# Interface edits in a minibinder against a CsgD family regulator

The target, a DNA-binding CsgD family transcriptional regulator from Sphingomonas, or possibly one domain of it, has the sequence: MNFYPNVRLTSREEEVCRLVIKGLSAAEIGHCLGISARTVDQHCNNVSLKLGSENRAHMVAHLLVRGLIVITTADL

The starting design is a 73-residue minibinder: NNAANAGLSPEQRKERAVAEIRRLSREVAKYFAQGDRRRLIFWLKRLIRAAEEAGVPPVTVNALKEPLAELEQ

Predicted complex (target, then binder):
Amino acid sequence: MNFYPNVRLTSREEEVCRLVIKGLSAAEIGHCLGISARTVDQHCNNVSLKLGSENRAHMVAHLLVRGLIVITTADL
Amino acid sequence: NNAANAGLSPEQRKERAVAEIRRLSREVAKYFAQGDRRRLIFWLKRLIRAAEEAGVPPVTVNALKEPLAELEQ
């Protein structure tokens, strides 16, 4: 089964995006992952470019609608 | 459904809610990939409802409502 064969998130991009979906800010995500908020923003920008999204909400919508991120119990 | 949840631990209720969300997410992704607008609307509405009921963060639920509103125009 092959939804988006050409769009792939790196492991770090996936970690960042999962925390974005939980509603965490770049600073909070950076704290959780041991990286700077600027580095978090770079990961989000790279994901947005891959998805063609214009803002964070559009990025989240595409992550979920395209099935690139699937909600887990940890996200509740 | 509250009757089906009777006697479940909080963790078991989360697992059931997530299983439902995962099933709905697969349908949404499928019909998004096919370009099937009518089925995408149908399944996206159900995904949003399940996410709300499960307690998915409002910022994420609201993000999902944007493409639904656009599809229904």

The site is largely hydrophobic. Binder helix 2 lies along target V65, R66, V70 to T73 and L76, while helix 4 meets target I21, A57, V60, A61 and L64. Nothing is measured in a lab: structures and outcomes alike are computed predictions. Each round edits the template, meaning the best design so far, and is judged against it. Edits always refer to binder residues.

## 1. K14R/K30R

K14R/K30R scores level with the template and is not kept. On helix 2, arginine 14 rests against target L76 as lysine did, and position 30 has no lasting contact either way. Binder V56 gains contacts with target I71 and L76, without evident benefit. Both edits preserve a long, positive side chain, which may explain the tolerance.

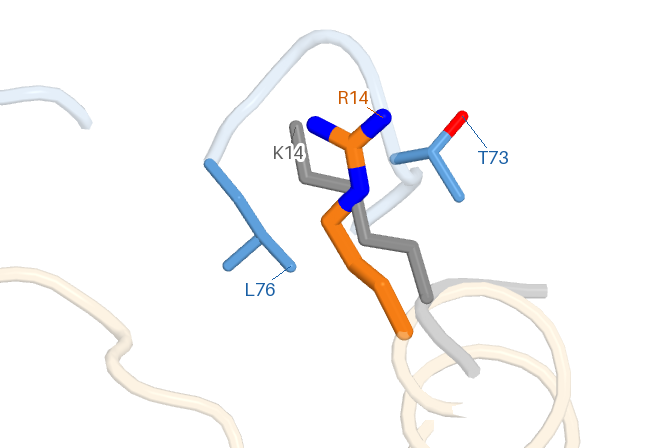
K14R, with the old side chain in gray, the new in orange, and target T73 and L76 in blue. Only one of the repeated predictions is pictured each time, with dashes for its possible hydrogen bonds; the discussion ignores those that don't recur across predictions.

## 2. R22I/A63L

R22I/A63L is predicted to impair binding severely. In the template, R22 on helix 2 meets target V70, and A63 on helix 4 meets target A57 and V60. The variant cannot be placed reliably. Leucine may crowd the alanine's space, but neither edit can be blamed alone.

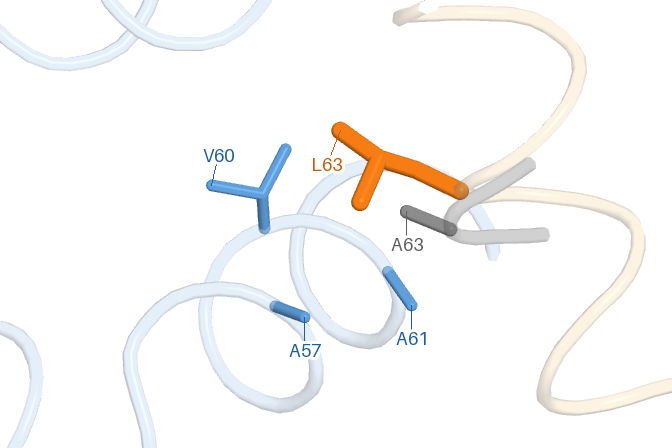
A63L beside target A57, V60 and A61.

## 3. K14V/L64M

Predicted affinity is much lower with K14V/L64M. Position 14 trades target L76 for T73, while methionine on helix 4 still meets target L64. The binder shifts, losing packing against target I21 and K22 as well. Either change in side-chain shape could be responsible.

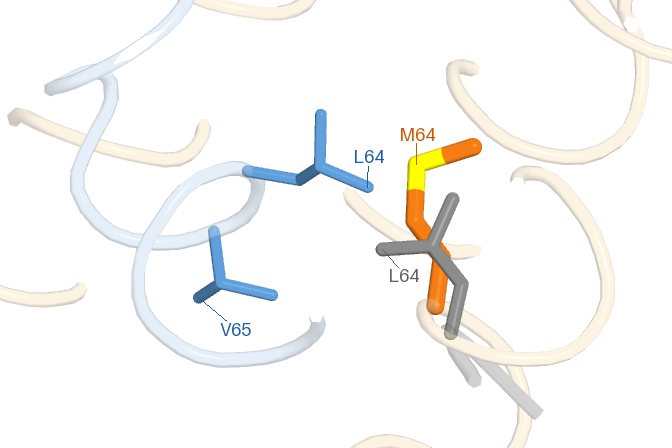
Binder L64M beside target L64 and V65.

## 4. A51H

A51H is expected to enhance affinity and joins the template. Alanine on helix 3 had no stable contact, whereas histidine grazes target L64 and I71. Binder V18 loses target L76. The larger side chain may fill space beside this hydrophobic patch, though such light contacts explain the gain only partly.

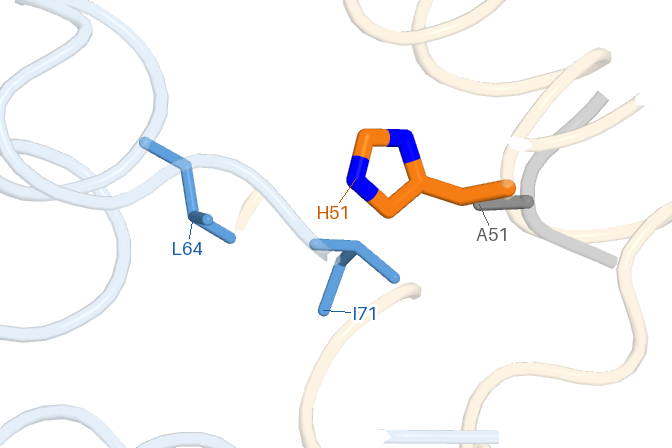
A51H with target L64 and I71.

## 5. S25V

S25V scores far below the template. Both serine and valine at this helix 2 position lie against target V70, so the contacts offer no explanation. The spot may need serine's small size or its hydroxyl group.

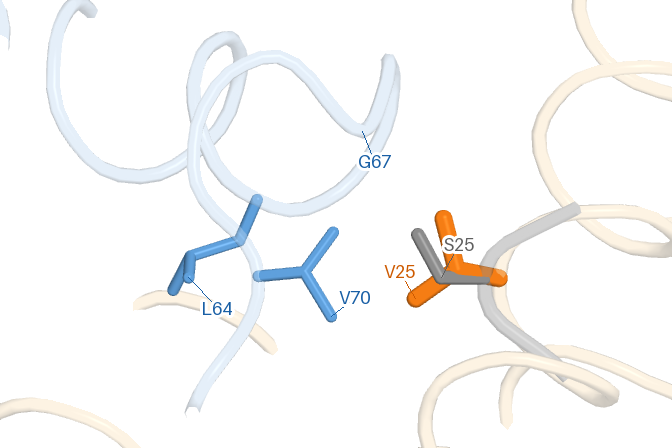
S25V near target L64, G67 and V70.

## 6. V28W/V56Q

V28W/V56Q is expected to hurt greatly. Binder V28 on helix 2 had rested on target V65, and V56 in a loop had brushed target I71 and L76. No dependable arrangement now emerges. Tryptophan's bulk and glutamine's polarity are both plausible causes.

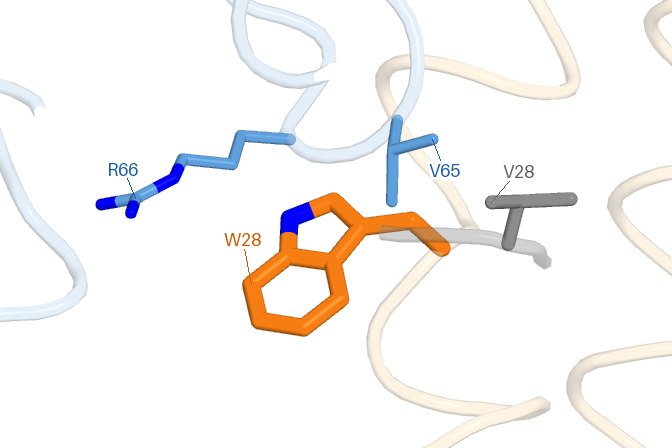
V28W laid onto the earlier design's pose, with target V65 and R66.

## 7. N1S/R22Q

N1S/R22Q is predicted to improve binding, and both edits are carried forward. Arginine 22 only skimmed target V70 in the outgoing template. Glutamine packs against it and hydrogen-bonds to the backbone of target I71, although binder A54 loses its packing on target L76. Position 1 makes no stable contact either way, so an amide pairing with exposed loop backbone is an attractive explanation, but the edits are not tested separately.

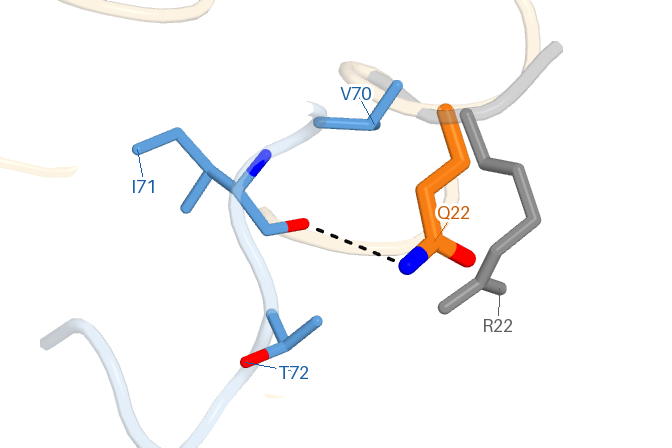
R22Q alongside target V70, I71 and T72.

## 8. P57E/T60Y

Predicted affinity is essentially unchanged by P57E/T60Y, and the template stays. Loop position 57 loosens its contact with target K22. On helix 4, threonine 60 had packed against target I21 and hydrogen-bonded to its backbone; tyrosine drops the bond but also reaches target L64 and I71. Binder Q22 loses its hydrogen bond, while K14 gains one to the backbone of target L76. These gains and losses may cancel.

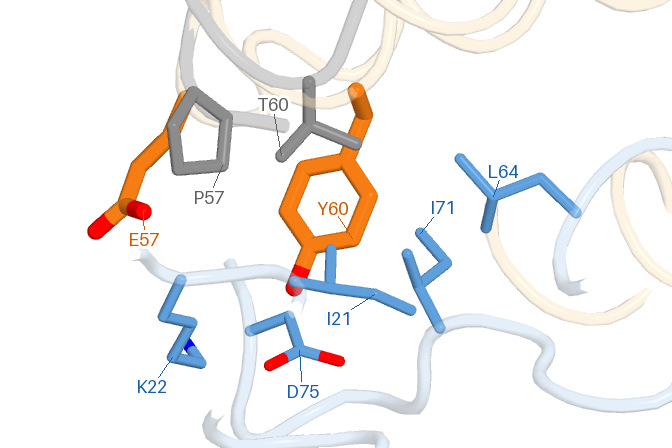
P57E/T60Y with target I21, K22, L64, I71 and D75, the old binder laid onto the new pose.

## 9. Q34H/A54T

Q34H/A54T is expected to reduce affinity. Position 34 on helix 2, previously free of the target, now brushes its M1 and F3, and threonine on helix 3 firms up a faint contact with target L76. However, binder K14 loses target T73 and A63 loses target A57, which may outweigh these peripheral gains.

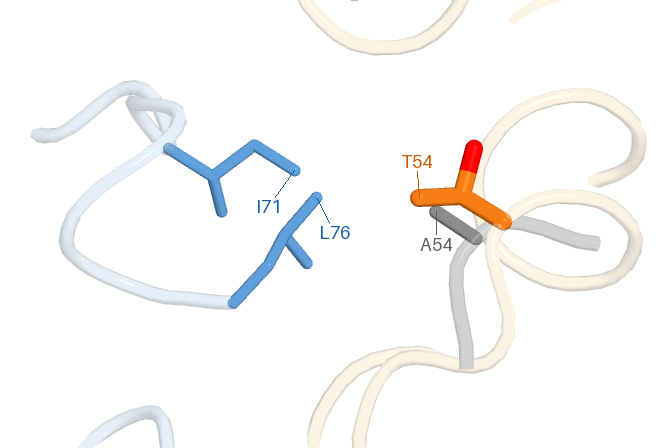
A54T near target I71 and L76.

## 10. A63I

A63I scores below the template. Isoleucine keeps alanine's contacts with target A57 and V60 and adds A61, but binder V18 loses target I71. A branched side chain may wedge these close helices apart, a reading consistent with the leucine variant in round 2.

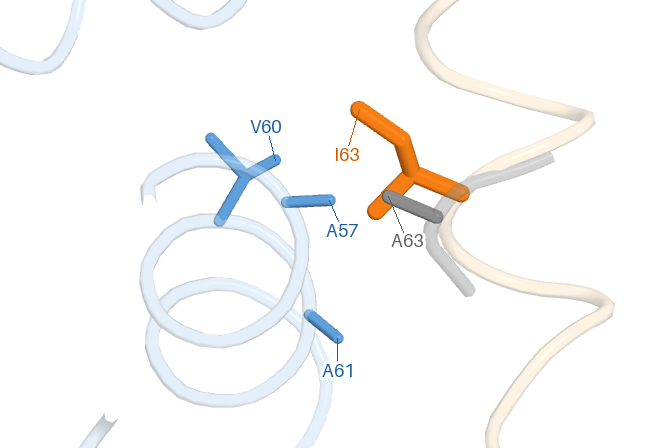
A63I facing target A57, V60 and A61.

## 11. A29M/T60L

With A29M/T60L, predicted affinity is far lower. Methionine on helix 2 keeps target R66 and adds G67. Leucine keeps target I21 and adds L64, but cannot supply threonine's hydrogen bond. Binder K14, V18 and S25 lose target T73, I71 and V70 respectively, suggesting that added bulk at either position unsettles helix 2.

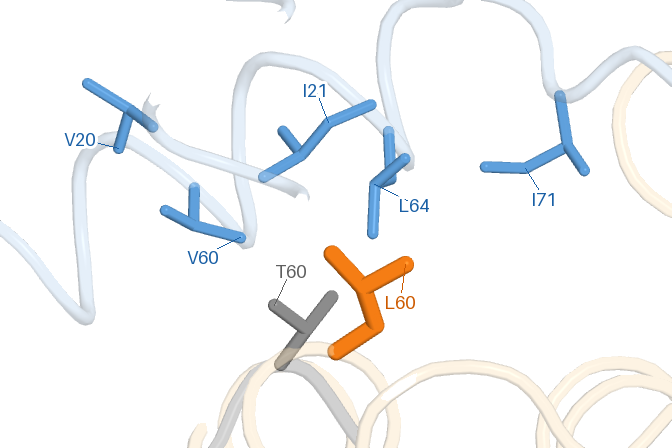
T60L among target V20, I21, V60, L64 and I71.

## 12. F32P

F32P is predicted to impair binding. Phenylalanine on helix 2 covered target H62, V65 and R66, whereas proline holds no lasting contact. Losing the ring probably matters, and proline, which lacks a backbone amide hydrogen, may also distort the helix.

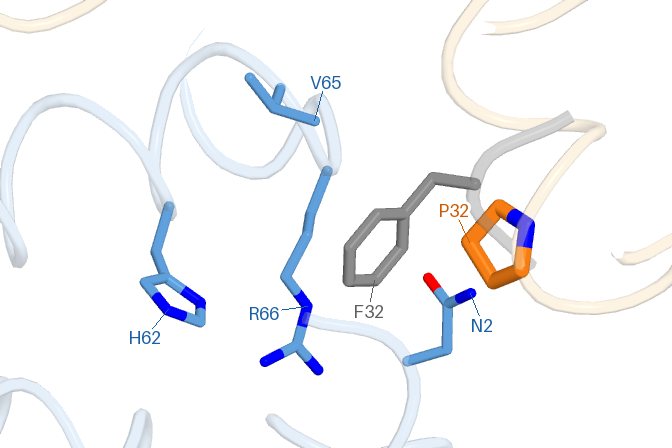
F32P with target N2, H62, V65 and R66.

## 13. K14D/S25Y

K14D/S25Y is expected to reduce affinity sharply. The binder adopts a different pose: position 14 moves from target T73 and L76 to A61, and position 25 from target V70 to K22, I71 and L76. The reversed charge, the large ring or both may be incompatible with the original fit.

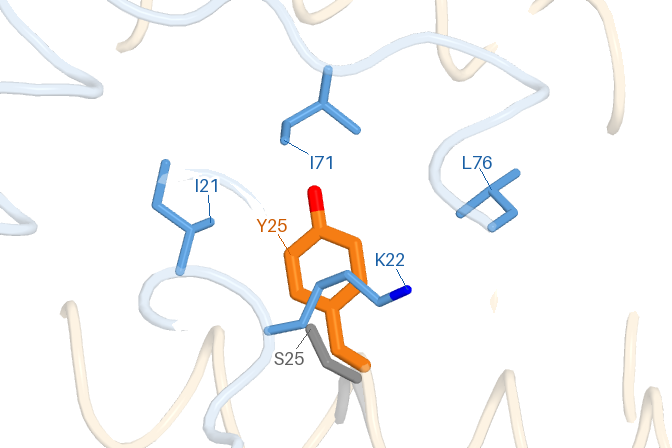
S25Y with target I21, K22, I71 and L76, the old binder laid onto the new pose.

## 14. T60V

T60V is expected to hurt. Valine touches target I21 and adds L64, but the bond to the I21 backbone disappears. Because valine resembles threonine with a methyl in place of the hydroxyl, this comparison points to a useful role for that hydroxyl.

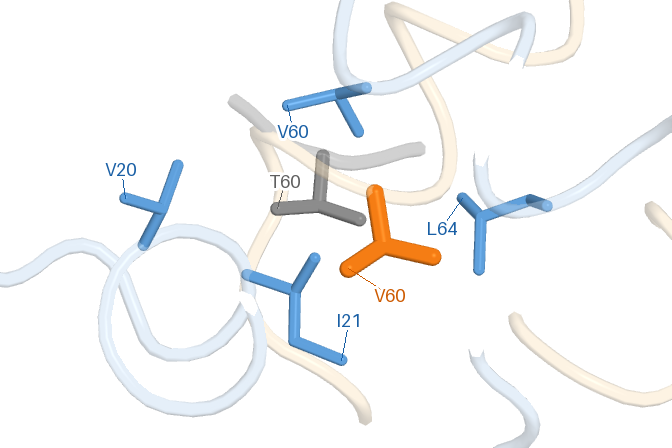
T60V beside target V20, I21, V60 and L64.

## 15. T60F

T60F scores far below the template. The ring spans target I21, L64 and I71, but binder positions 60 and 22 lose their hydrogen bonds, and P57 leaves target K22. Tyrosine lost the same bonds in round 8 without a net penalty, so their loss cannot be the whole explanation. Tyrosine's hydroxyl or the accompanying P57E may make the difference.

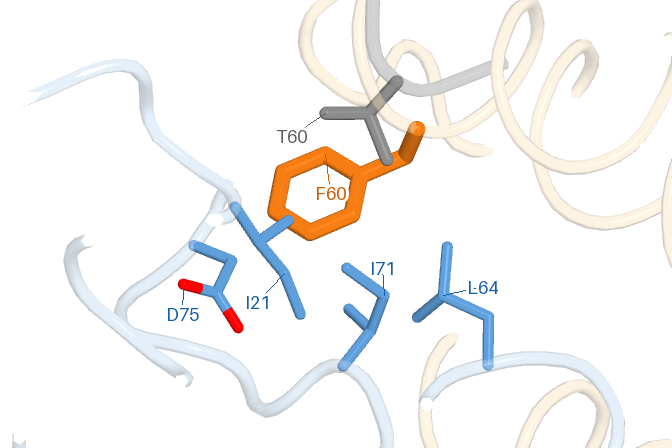
T60F with target I21, L64, I71 and D75, the old binder laid onto the new pose.

## 16. L64V

Predicted affinity is lower with L64V. This helix 4 position meets target L64 before and after, so the contacts leave the drop unexplained. Valine is shorter and less suited to helices than leucine, and may fit less snugly.

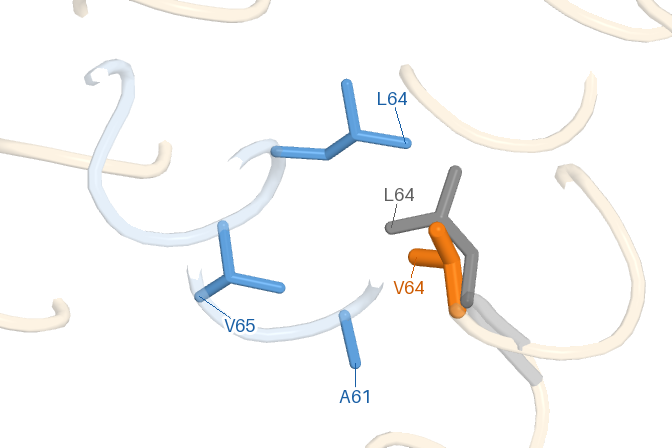
Binder L64V opposite target A61, L64 and V65.

## 17. A33Q/T60V

A33Q/T60V is predicted to impair binding. Alanine 33 on helix 2 has no stable contact in the template, and glutamine merely grazes target P5 and N6. Valine again gives up the bond to target I21 while adding target L64, and binder Q22 loses its bond too. The outcome resembles that of T60V alone.

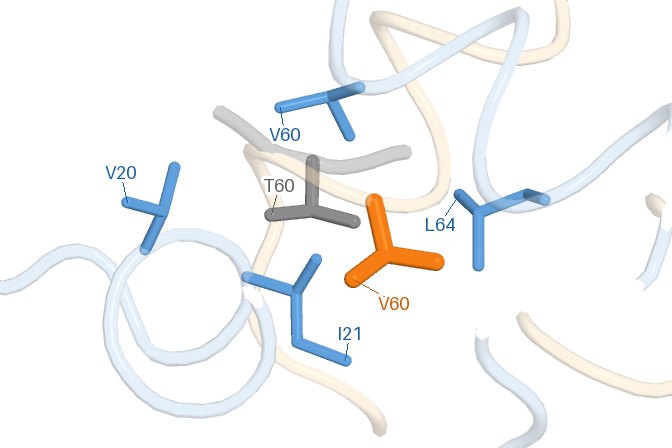
T60V with target V20, I21, V60 and L64.

## 18. K14A

K14A is expected to reduce affinity. Lysine lay along target T73 and L76, while alanine scarcely reaches T73, and the bond from binder Q22 to target I71 is lost. Given the tolerance of arginine in round 1, length, positive charge or both may help hold the target's C-terminal stretch.

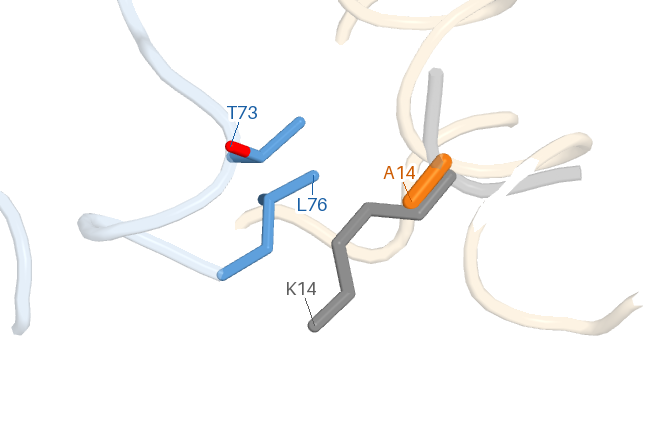
K14A near target T73 and L76.

## 19. V56Q/T60F

V56Q/T60F is expected to hurt severely. In the template, V56 lightly touches target I71 and L76, and T60 bonds to target I21; the variant has no reliable placement. T60F alone already scores far lower, so the share due to glutamine is unknown.

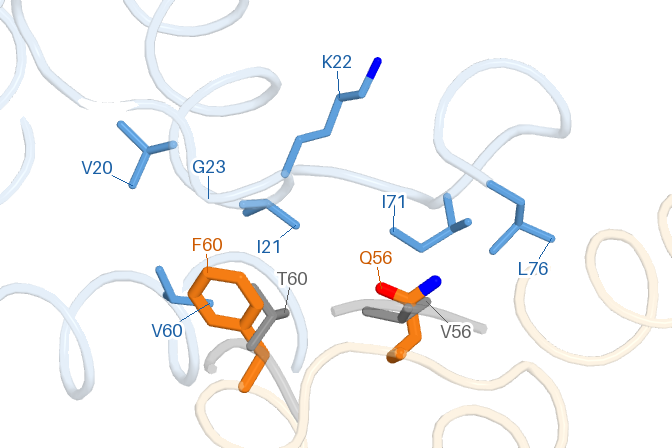
V56Q/T60F with target V20 to G23, V60, I71 and L76.

## The resulting design and the target's preferences

The best design is the template from round 7, which carries N1S/R22Q/A51H and scores far above the start, with a confidently predicted interface. Its sequence is: SNAANAGLSPEQRKERAVAEIQRLSREVAKYFAQGDRRRLIFWLKRLIRAHEEAGVPPVTVNALKEPLAELEQ

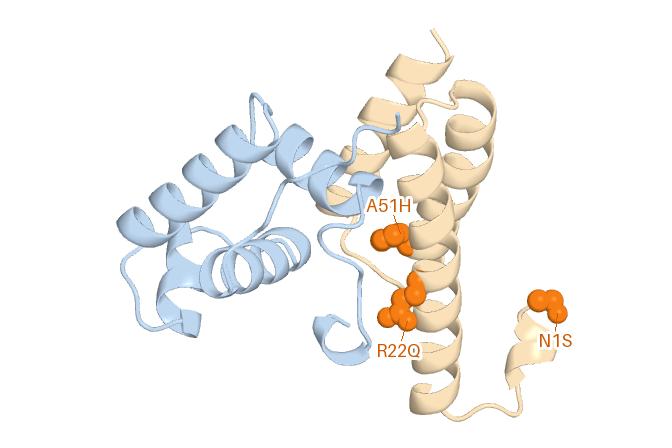
The whole final complex, with the target pale blue, the binder pale orange and the side chains changed by N1S/R22Q/A51H as orange spheres.

The predictions favor closely fitted hydrophobic packing, supported by hydrogen bonds to the target's backbone. On binder helix 2, this means a long, positive residue at 14 against target T73 and L76, nonpolar V18 and I21 against target I71, and glutamine at 22 bonding to the I71 backbone. Small S25 sits beside target V70, while V28, A29 and aromatic F32 cover target H62, V65 and R66. On helix 3, histidine is favored over alanine at 51.

Beyond binder P57, which rests on target K22, the predictions favor threonine at 60 for target I21, small alanine at 63 for target A57 and V60, and leucine at 64 for target L64, with P67 meeting target A61. Tyrosine at 60 is tolerated together with P57E.

The predictions argue against purely hydrophobic residues at binder position 60, extra bulk at 63, valine at 25 or 64, proline at 32 and a short side chain at 14. Glutamine at 56 is suspect but never tested alone. Added contact often accompanies lower predicted affinity here, so a larger side chain should be judged by what it displaces as well as by what it touches.